A tryptophan sits just ahead of the catalytic cysteines of thioredoxin from Bacillales, offering its broad ring to any partner. This protein is our target, and our binder is a nanobody. Every structure and outcome here comes from a model's prediction rather than from an experiment.

Target sequence: MAIVHVTDQTFETEVEKQEGTVLVDFWATWCGPCKMLSPVLDDFESEFGDQLKVAKINVDDNLQTTGNFAVMGVPTLILFQDGVAIDQVSGYRSKDQIKAWIDSQTK

Starting binder: EVQLVESGGGLVQPGGSLRLSCAASGRISGVTAMGWYRQAPGKGRELVAGIRSSGRPTGYADSVKGRFTISRDNAKNTLYLQMNSLRPEDTAVYYCAFYARSPGDGYYLLEPYWGQGTLVTVSS

Predicted starting complex, target first:
Amino acid sequence: MAIVHVTDQTFETEVEKQEGTVLVDFWATWCGPCKMLSPVLDDFESEFGDQLKVAKINVDDNLQTTGNFAVMGVPTLILFQDGVAIDQVSGYRSKDQIKAWIDSQTK
Amino acid sequence: EVQLVESGGGLVQPGGSLRLSCAASGRISGVTAMGWYRQAPGKGRELVAGIRSSGRPTGYADSVKGRFTISRDNAKNTLYLQMNSLRPEDTAVYYCAFYARSPGDGYYLLEPYWGQGTLVTVSS
């Protein structure tokens, strides 16, 4: 499964109406740490995409969703389980850190 | 403290037009995006229109597409909302917001600045 790029119009369908685990990356084009995280998420999805869905949403283009989840910084990763946000972290993280964090919240 | 001040609200008949303006009382560094929101009585605040600091509109609520236009004047750092073909359901307090970035360690903070609101009433 490839990384899904979502918008204010598709967020409900692609994230909130999905059963299982969805990891959502809130990012911006001007954000250096977001650029560092992007290849980490590509690698993460290639390894774990059978177990969970990875989605990305640009905060400048999608002010409704950014506001709805009170995203106060980028990058921010929000973890959804069965359509409900259960935890979030901000700032750059390695693949192993992301996996450990998700495991702590879901297992 | 820098404040955003909306103007241009008022009472208008259905089918009419209003132009809302939003100006900052001082300088805000690092603005990356701006938007107009509205809140009707008993409802949550909803995004009406968004725009990047570059002046590129990012989207409109479905209920206002084709009728409202967001724009900005870089020289004056002023945000506008042109509202045409107004309907009674557009009645709300309209708020502007500016989003400014500030750097942190390994991330950027997104700081919202809000106006106090301007009332738009669409009624015969």

Numbering runs sequentially along each chain, not by an antibody scheme. Target W30 meets binder T32, R101, Y108 and L110. The binder's CDR3 loop makes backbone hydrogen bonds with target M72, V74 and Y92, while CDR1 and CDR2 face the target's acidic D60 and D61. Nearby, target L63 meets binder L47 and Y99. We begin with this as the working design, replacing it whenever a substitution improves on it.

## G35N in CDR1

How does binding shift, if at all, with G35N? It is predicted to shift sharply downward. The glycine only grazes target L63, and with asparagine the binder has no reliable placement. Perhaps this spot has no room for a side chain.

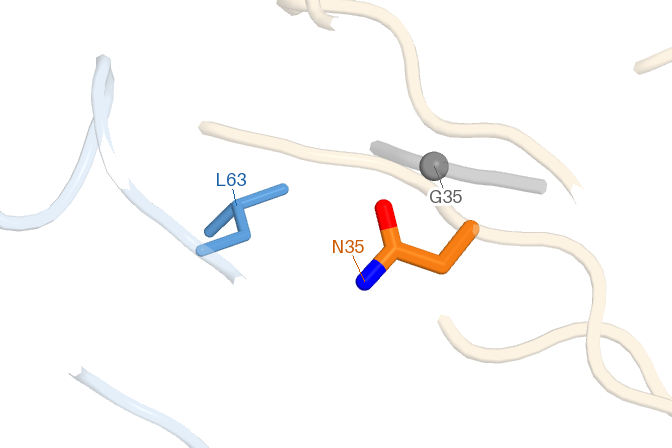
G35N near target L63, with the old residue gray, the new side chain orange and the target's residues blue. Each close-up shows one of several predicted models, with close polar atoms joined by dashes; only those that persist from model to model count as bonds in the text.

## T58Y in CDR2

True or false: T58Y would outperform the working design? False, it is predicted to do far worse. Threonine rests against target D61, whereas the tyrosine design yields no trustworthy complex. The ring may be too bulky, but we have no new contacts to check.

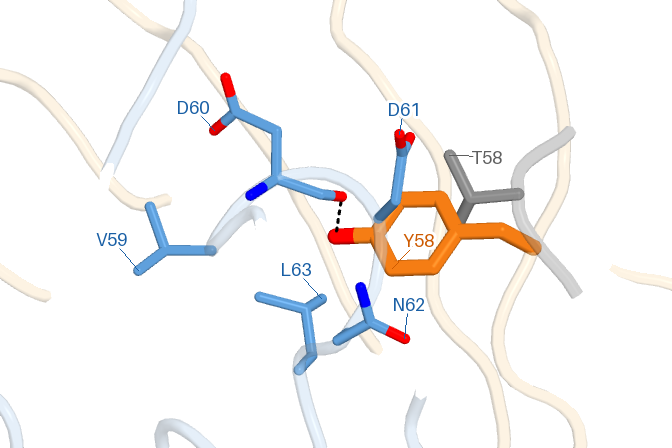
T58Y beside the target stretch from V59 to L63.

## A33N in CDR1

What does A33N do to affinity? It lowers it, by prediction. Alanine lies against target D60; asparagine hydrogen-bonds to it and reaches target L63. Yet binder L110 loses contact with target G73, suggesting that the local gains disturb the fit elsewhere.

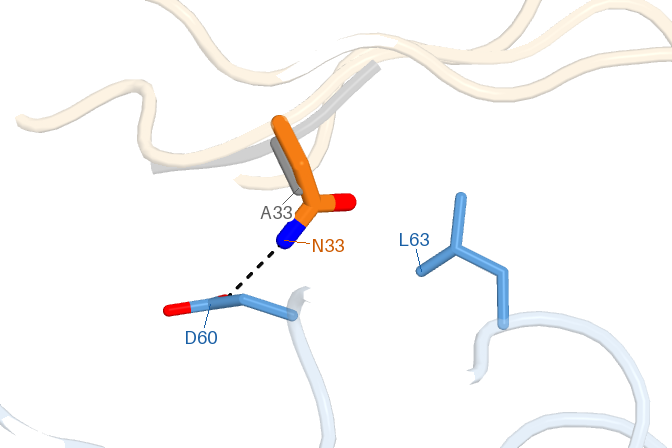
A33N with target D60 and L63.

## G50D in CDR2

Does G50D leave binding better or worse? Far worse, the model predicts. This glycine also just brushes target L63, and aspartate leaves the binding arrangement uncertain. Crowding could explain that, as could adding an acid near target D60 and D61.

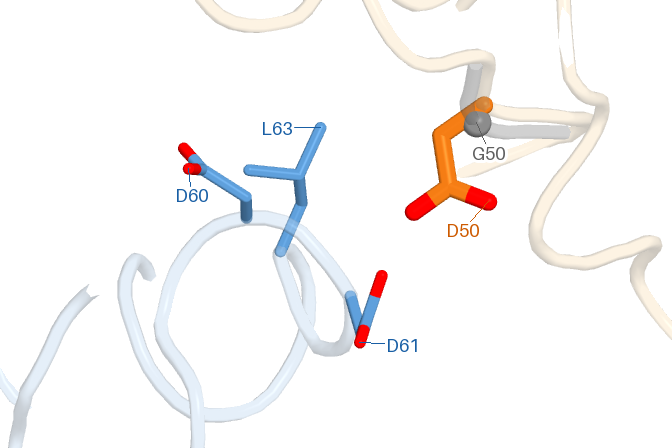
G50D with target D60, D61 and L63.

## Y107S in CDR3

Which way does binding move with Y107S? Downward, in the prediction. Tyrosine skims target P33, V74, P75 and G91, while serine skims only V74 and P75. Binder L110 also comes away from target G73. Even a ring in such light contact may help position its loop.

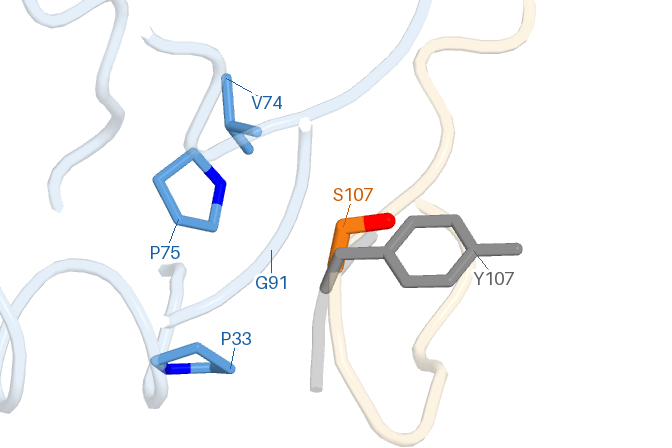
Y107S with target P33, V74, P75 and G91.

## G50V in CDR2

Is it true that G50V would beat the working design? No, its modelled binding is much weaker. Where glycine lightly touches target L63, valine gives no dependable complex. Valine is uncharged, so charge repulsion alone cannot account for this position's behavior.

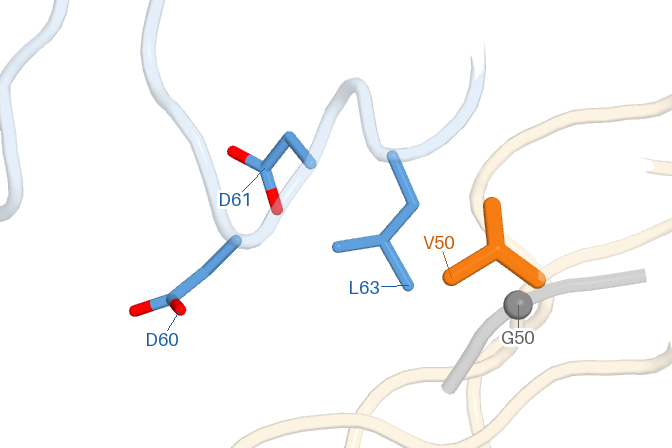
G50V with target D60, D61 and L63.

## T58R in CDR2

What happens to affinity with T58R? It is predicted to fall. Threonine's packing against target D61 becomes a salt bridge, but binder R52 stops packing against target D60, and binder L110 against target G73. As with tyrosine, a larger residue seems to fit poorly here, even with a complementary charge.

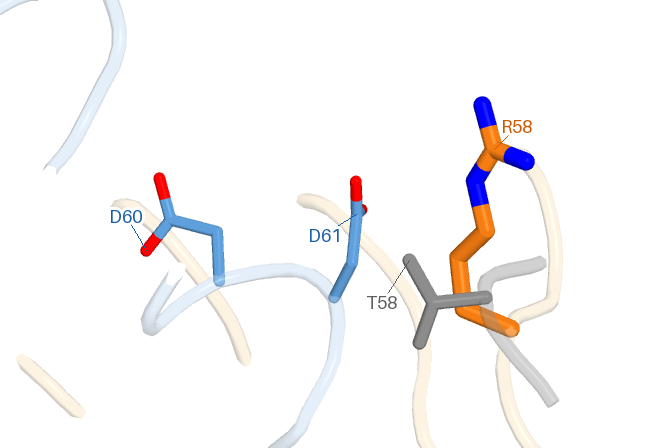
T58R with target D60 and D61.

## G50L in CDR2

Is the binder better or worse off with G50L? Its computed binding is far worse. Leucine might in principle turn glycine's glancing contact with target L63 into hydrophobic packing, but the model cannot place this design convincingly. Space again looks like the limit.

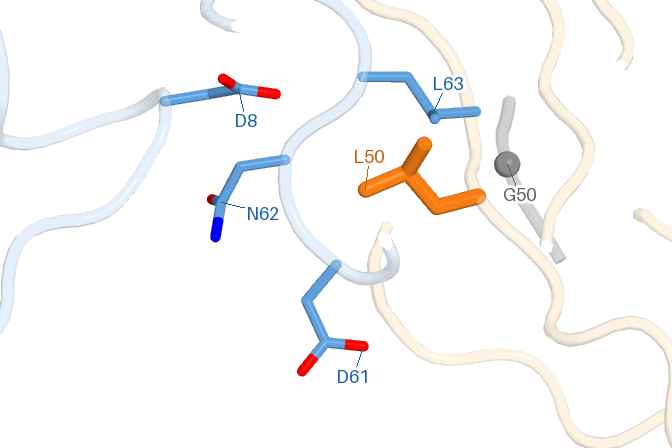
G50L with target D8, D61, N62 and L63.

## R52H in CDR2

Does binding shift with R52H? Not appreciably, by prediction. Arginine presses against target D60 and forms a salt bridge with D61, while the shorter histidine hardly reaches either. That bridge appears dispensable, perhaps because binder R56 also pairs with target D61. The working design keeps arginine.

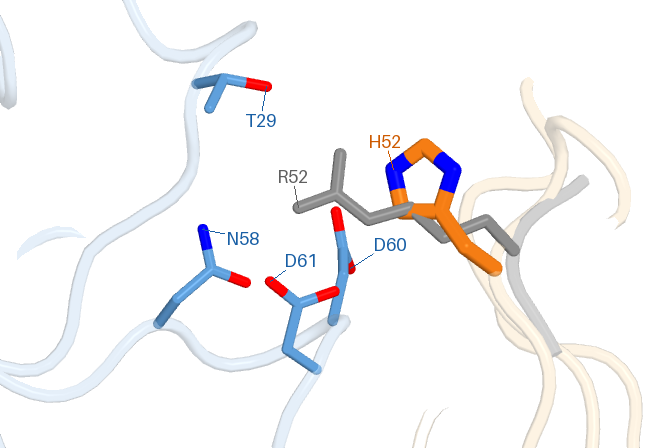
R52H with target T29, N58, D60 and D61.

## R101Y in CDR3

True or false: R101Y would bind better than the working design? False, it is expected to bind worse. Both side chains lie against target W30, but with tyrosine, binder G106 loses its backbone hydrogen bond to target Y92, and binder L110 leaves target G73. The ring may unsettle the loop.

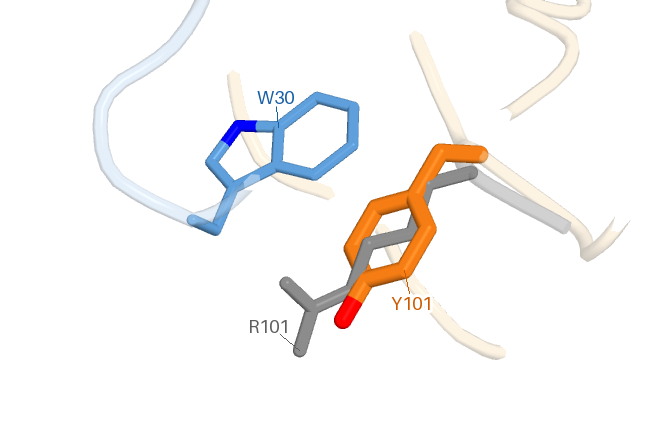
R101Y with target W30.

## Y108T in CDR3

What does Y108T do to affinity? It greatly lowers the predicted affinity. Tyrosine spans target W30, C31 and P33. Threonine keeps the W30 contact and the backbone bond to target V74, but gives up C31 and P33, while binder Y107 replaces L110 against target G73. This patch seems to need a broad ring to cover it.

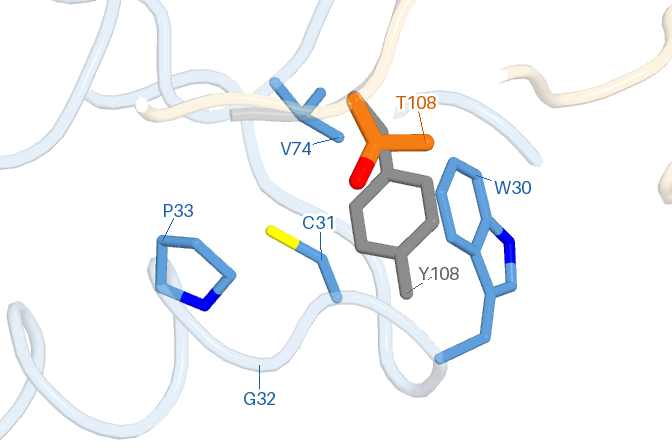
Y108T with target W30, C31, G32, P33 and V74.

## G50K in CDR2

Does G50K leave the binder holding the target better or worse than the working design does? Much worse, in the model. Replacing the glycine beside target L63 again leaves no credible complex, despite lysine's positive charge near an acidic surface. Acidic, hydrophobic and basic residues all fare alike, suggesting a need for glycine's small size or backbone freedom.

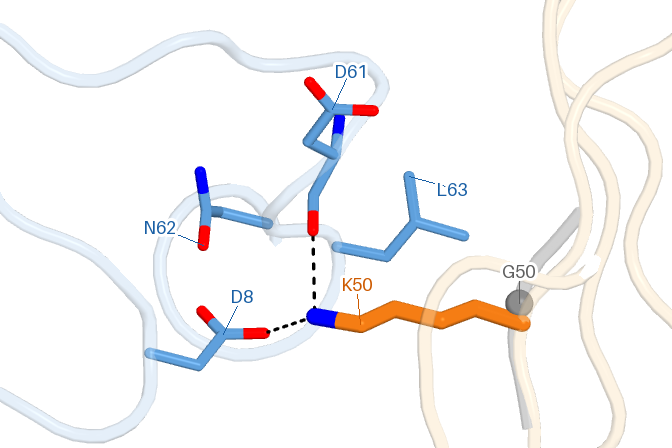
G50K with target D8, D61, N62 and L63.

## L109S in CDR3

How does binding respond, if at all, to L109S? It is predicted to shift upward, and S109 joins the working design. Leucine and serine both merely brush target M72 and G73, so the contacts do not explain the gain. A small polar residue may simply suit a position with so little packing to do.

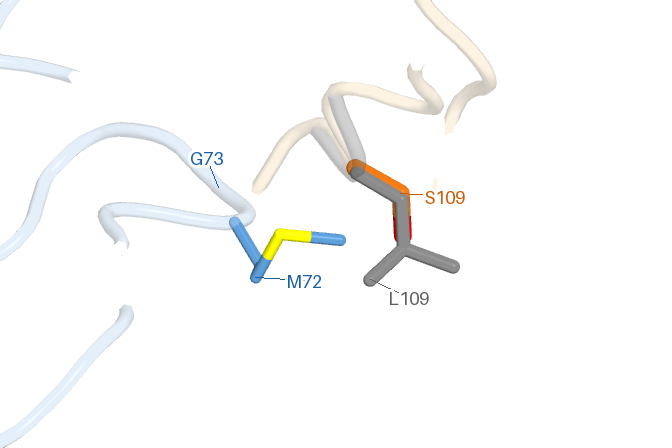
L109S with target M72 and G73.

## P112F in CDR3

Is it true that P112F would outperform the working design, now carrying S109? No, it is predicted to underperform. Proline here rests on target M72, whereas phenylalanine lies against target T66 and G67. Binder Y99 gains packing with target V59 and T66 and a hydrogen bond to the backbone of target V71, while binder L110 loses target V59. That rearrangement may cost more than it returns.

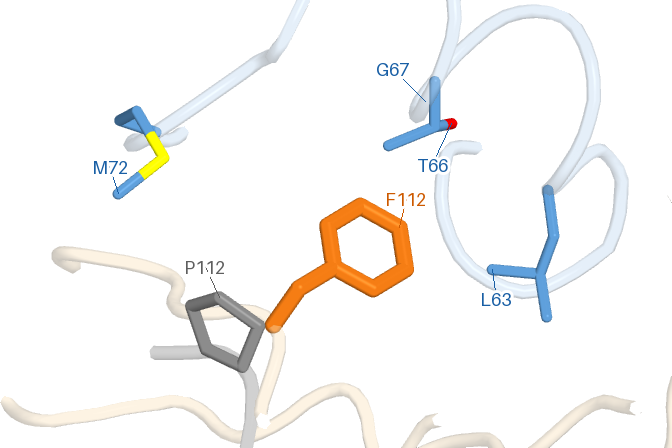
P112F with target L63, T66, G67 and M72.

## D105P in CDR3

What effect does D105P have on affinity? It leaves the prediction about unchanged. Neither residue makes lasting contact with the target, which probably explains why losing a charge and stiffening the backbone matter so little. Aspartate stays.

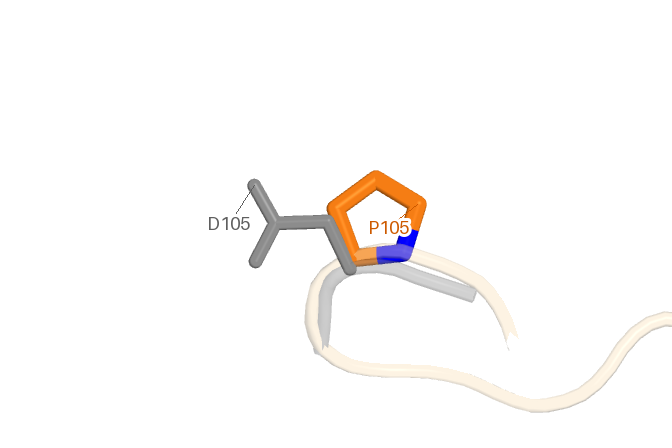
D105P, with no target residue near enough to draw.

## G35L in CDR1

Is binding better or worse with G35L? It is predicted to be far worse. Glycine scarcely meets target L63, and leucine, like asparagine, leaves the binder without a reliable placement. Since polar and hydrophobic replacements share this result, bulk is the likelier cause.

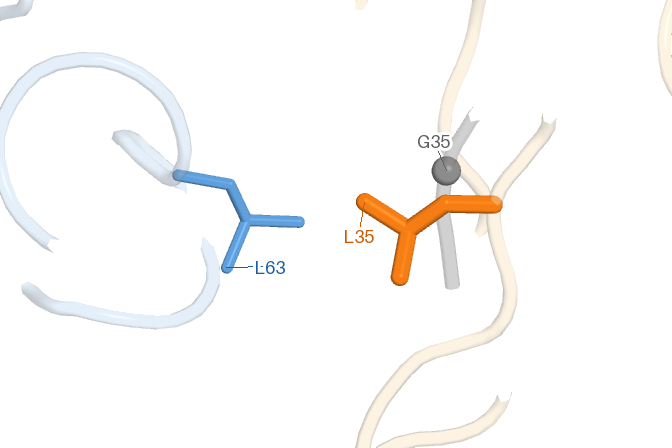
G35L with target L63.

## A33K in CDR1

Which way, if any, does A33K shift binding? Downward, as modelled. Lysine keeps alanine's contact with target D60 and adds a salt bridge to it, packing against target V59 and L63, and a hydrogen bond to the V59 backbone. Binder E111 also gains contact with target M72.

However, binder L47 loses a backbone hydrogen bond to target Q64, and binder R52 and L110 lose their packing against target D60 and V59, respectively. Like asparagine, lysine seems to gain its contacts at the expense of others.

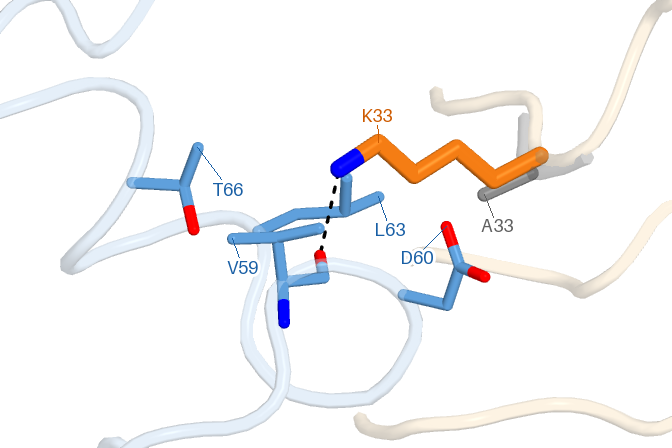
A33K with target V59, D60, L63 and T66.

## Y99L in CDR3

True or false: Y99L would outperform the working design? True, it is predicted to bind better, and we carry L99 forward with S109. Tyrosine presses on target L63, while leucine only grazes target D60 and L63. Meanwhile, binder L110 gains packing against target M72, so the smaller residue may let the loop settle more comfortably.

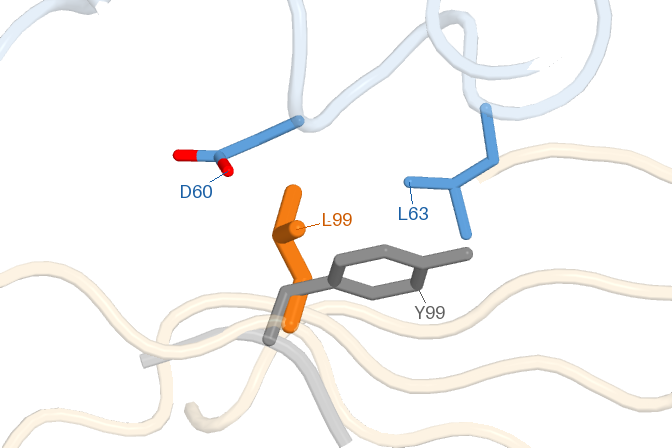
Y99L with target D60 and L63.

## P112F alongside L99

What does P112F do to affinity with binder L99 in place? It raises the predicted affinity, and F112 is kept. Proline now makes only faint contact with target M72, whereas phenylalanine covers target L63, T66 and G67. Binder L99 also closes against target L63, and the binder's framework Y37 hydrogen-bonds to that residue's backbone.

The two P112F designs differ only at binder position 99, so the substitution's value depends on that residue. Plausibly, leucine leaves the ring room to reach target L63 where tyrosine does not.

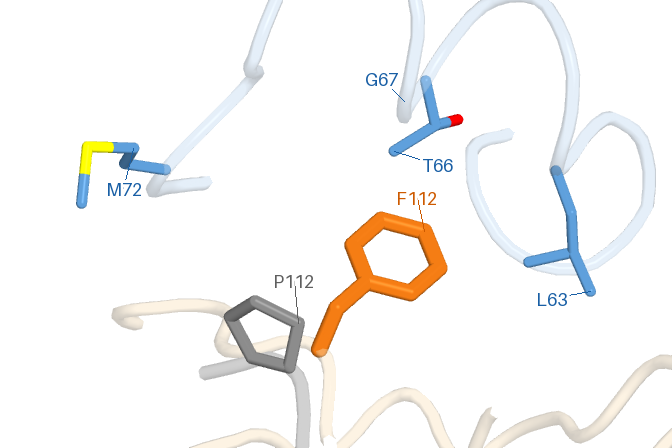
P112F in the L99 binder, with target L63, T66, G67 and M72.

## The resulting design

The best design combines L109S, Y99L and P112F, and is predicted to bind far better than the starting binder.

Its sequence is: EVQLVESGGGLVQPGGSLRLSCAASGRISGVTAMGWYRQAPGKGRELVAGIRSSGRPTGYADSVKGRFTISRDNAKNTLYLQMNSLRPEDTAVYYCAFLARSPGDGYYSLEFYWGQGTLVTVSS

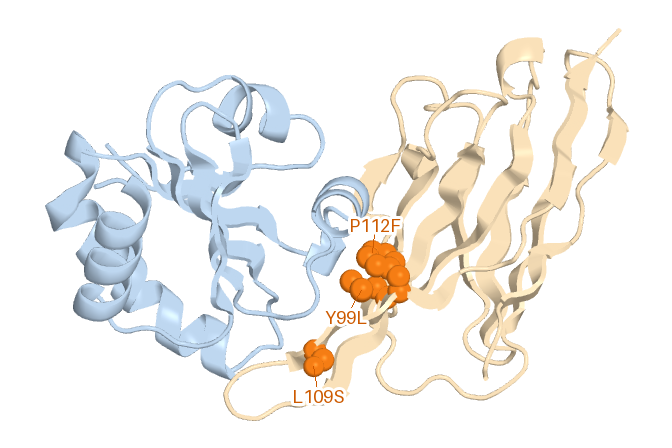
The whole final complex, with the target pale blue, the binder pale orange and the side chains that differ from the start as orange spheres.

## What does this target want from a binder?

Around target W30, the predictions favor broad coverage: an aromatic ring at binder 108 that also reaches target C31 and P33, and arginine over tyrosine at binder 101. Binder T32 and L110, neither varied here, complete that packing, while binder Y108 and L110 pair with the backbone of target V74 and M72. Along the same loop, tyrosine is favored over serine at binder 107, and serine over leucine at 109.

Around target L63, T66 and G67, the predictions favor a hydrophobic pair, binder L99 with F112, supported by framework Y37 and L47. Facing target D60 and D61, they favor compact residues, binder A33 and T58, with binder R52 and R56 supplying salt bridges, although histidine serves about as well at 52.

The predictions argue against replacing the binder's glycines at 35 and 50, shrinking its ring at 108, or pairing F112 with Y99. They also argue against enlarging binder 33 or 58, where a new hydrogen bond or salt bridge comes with lost packing elsewhere.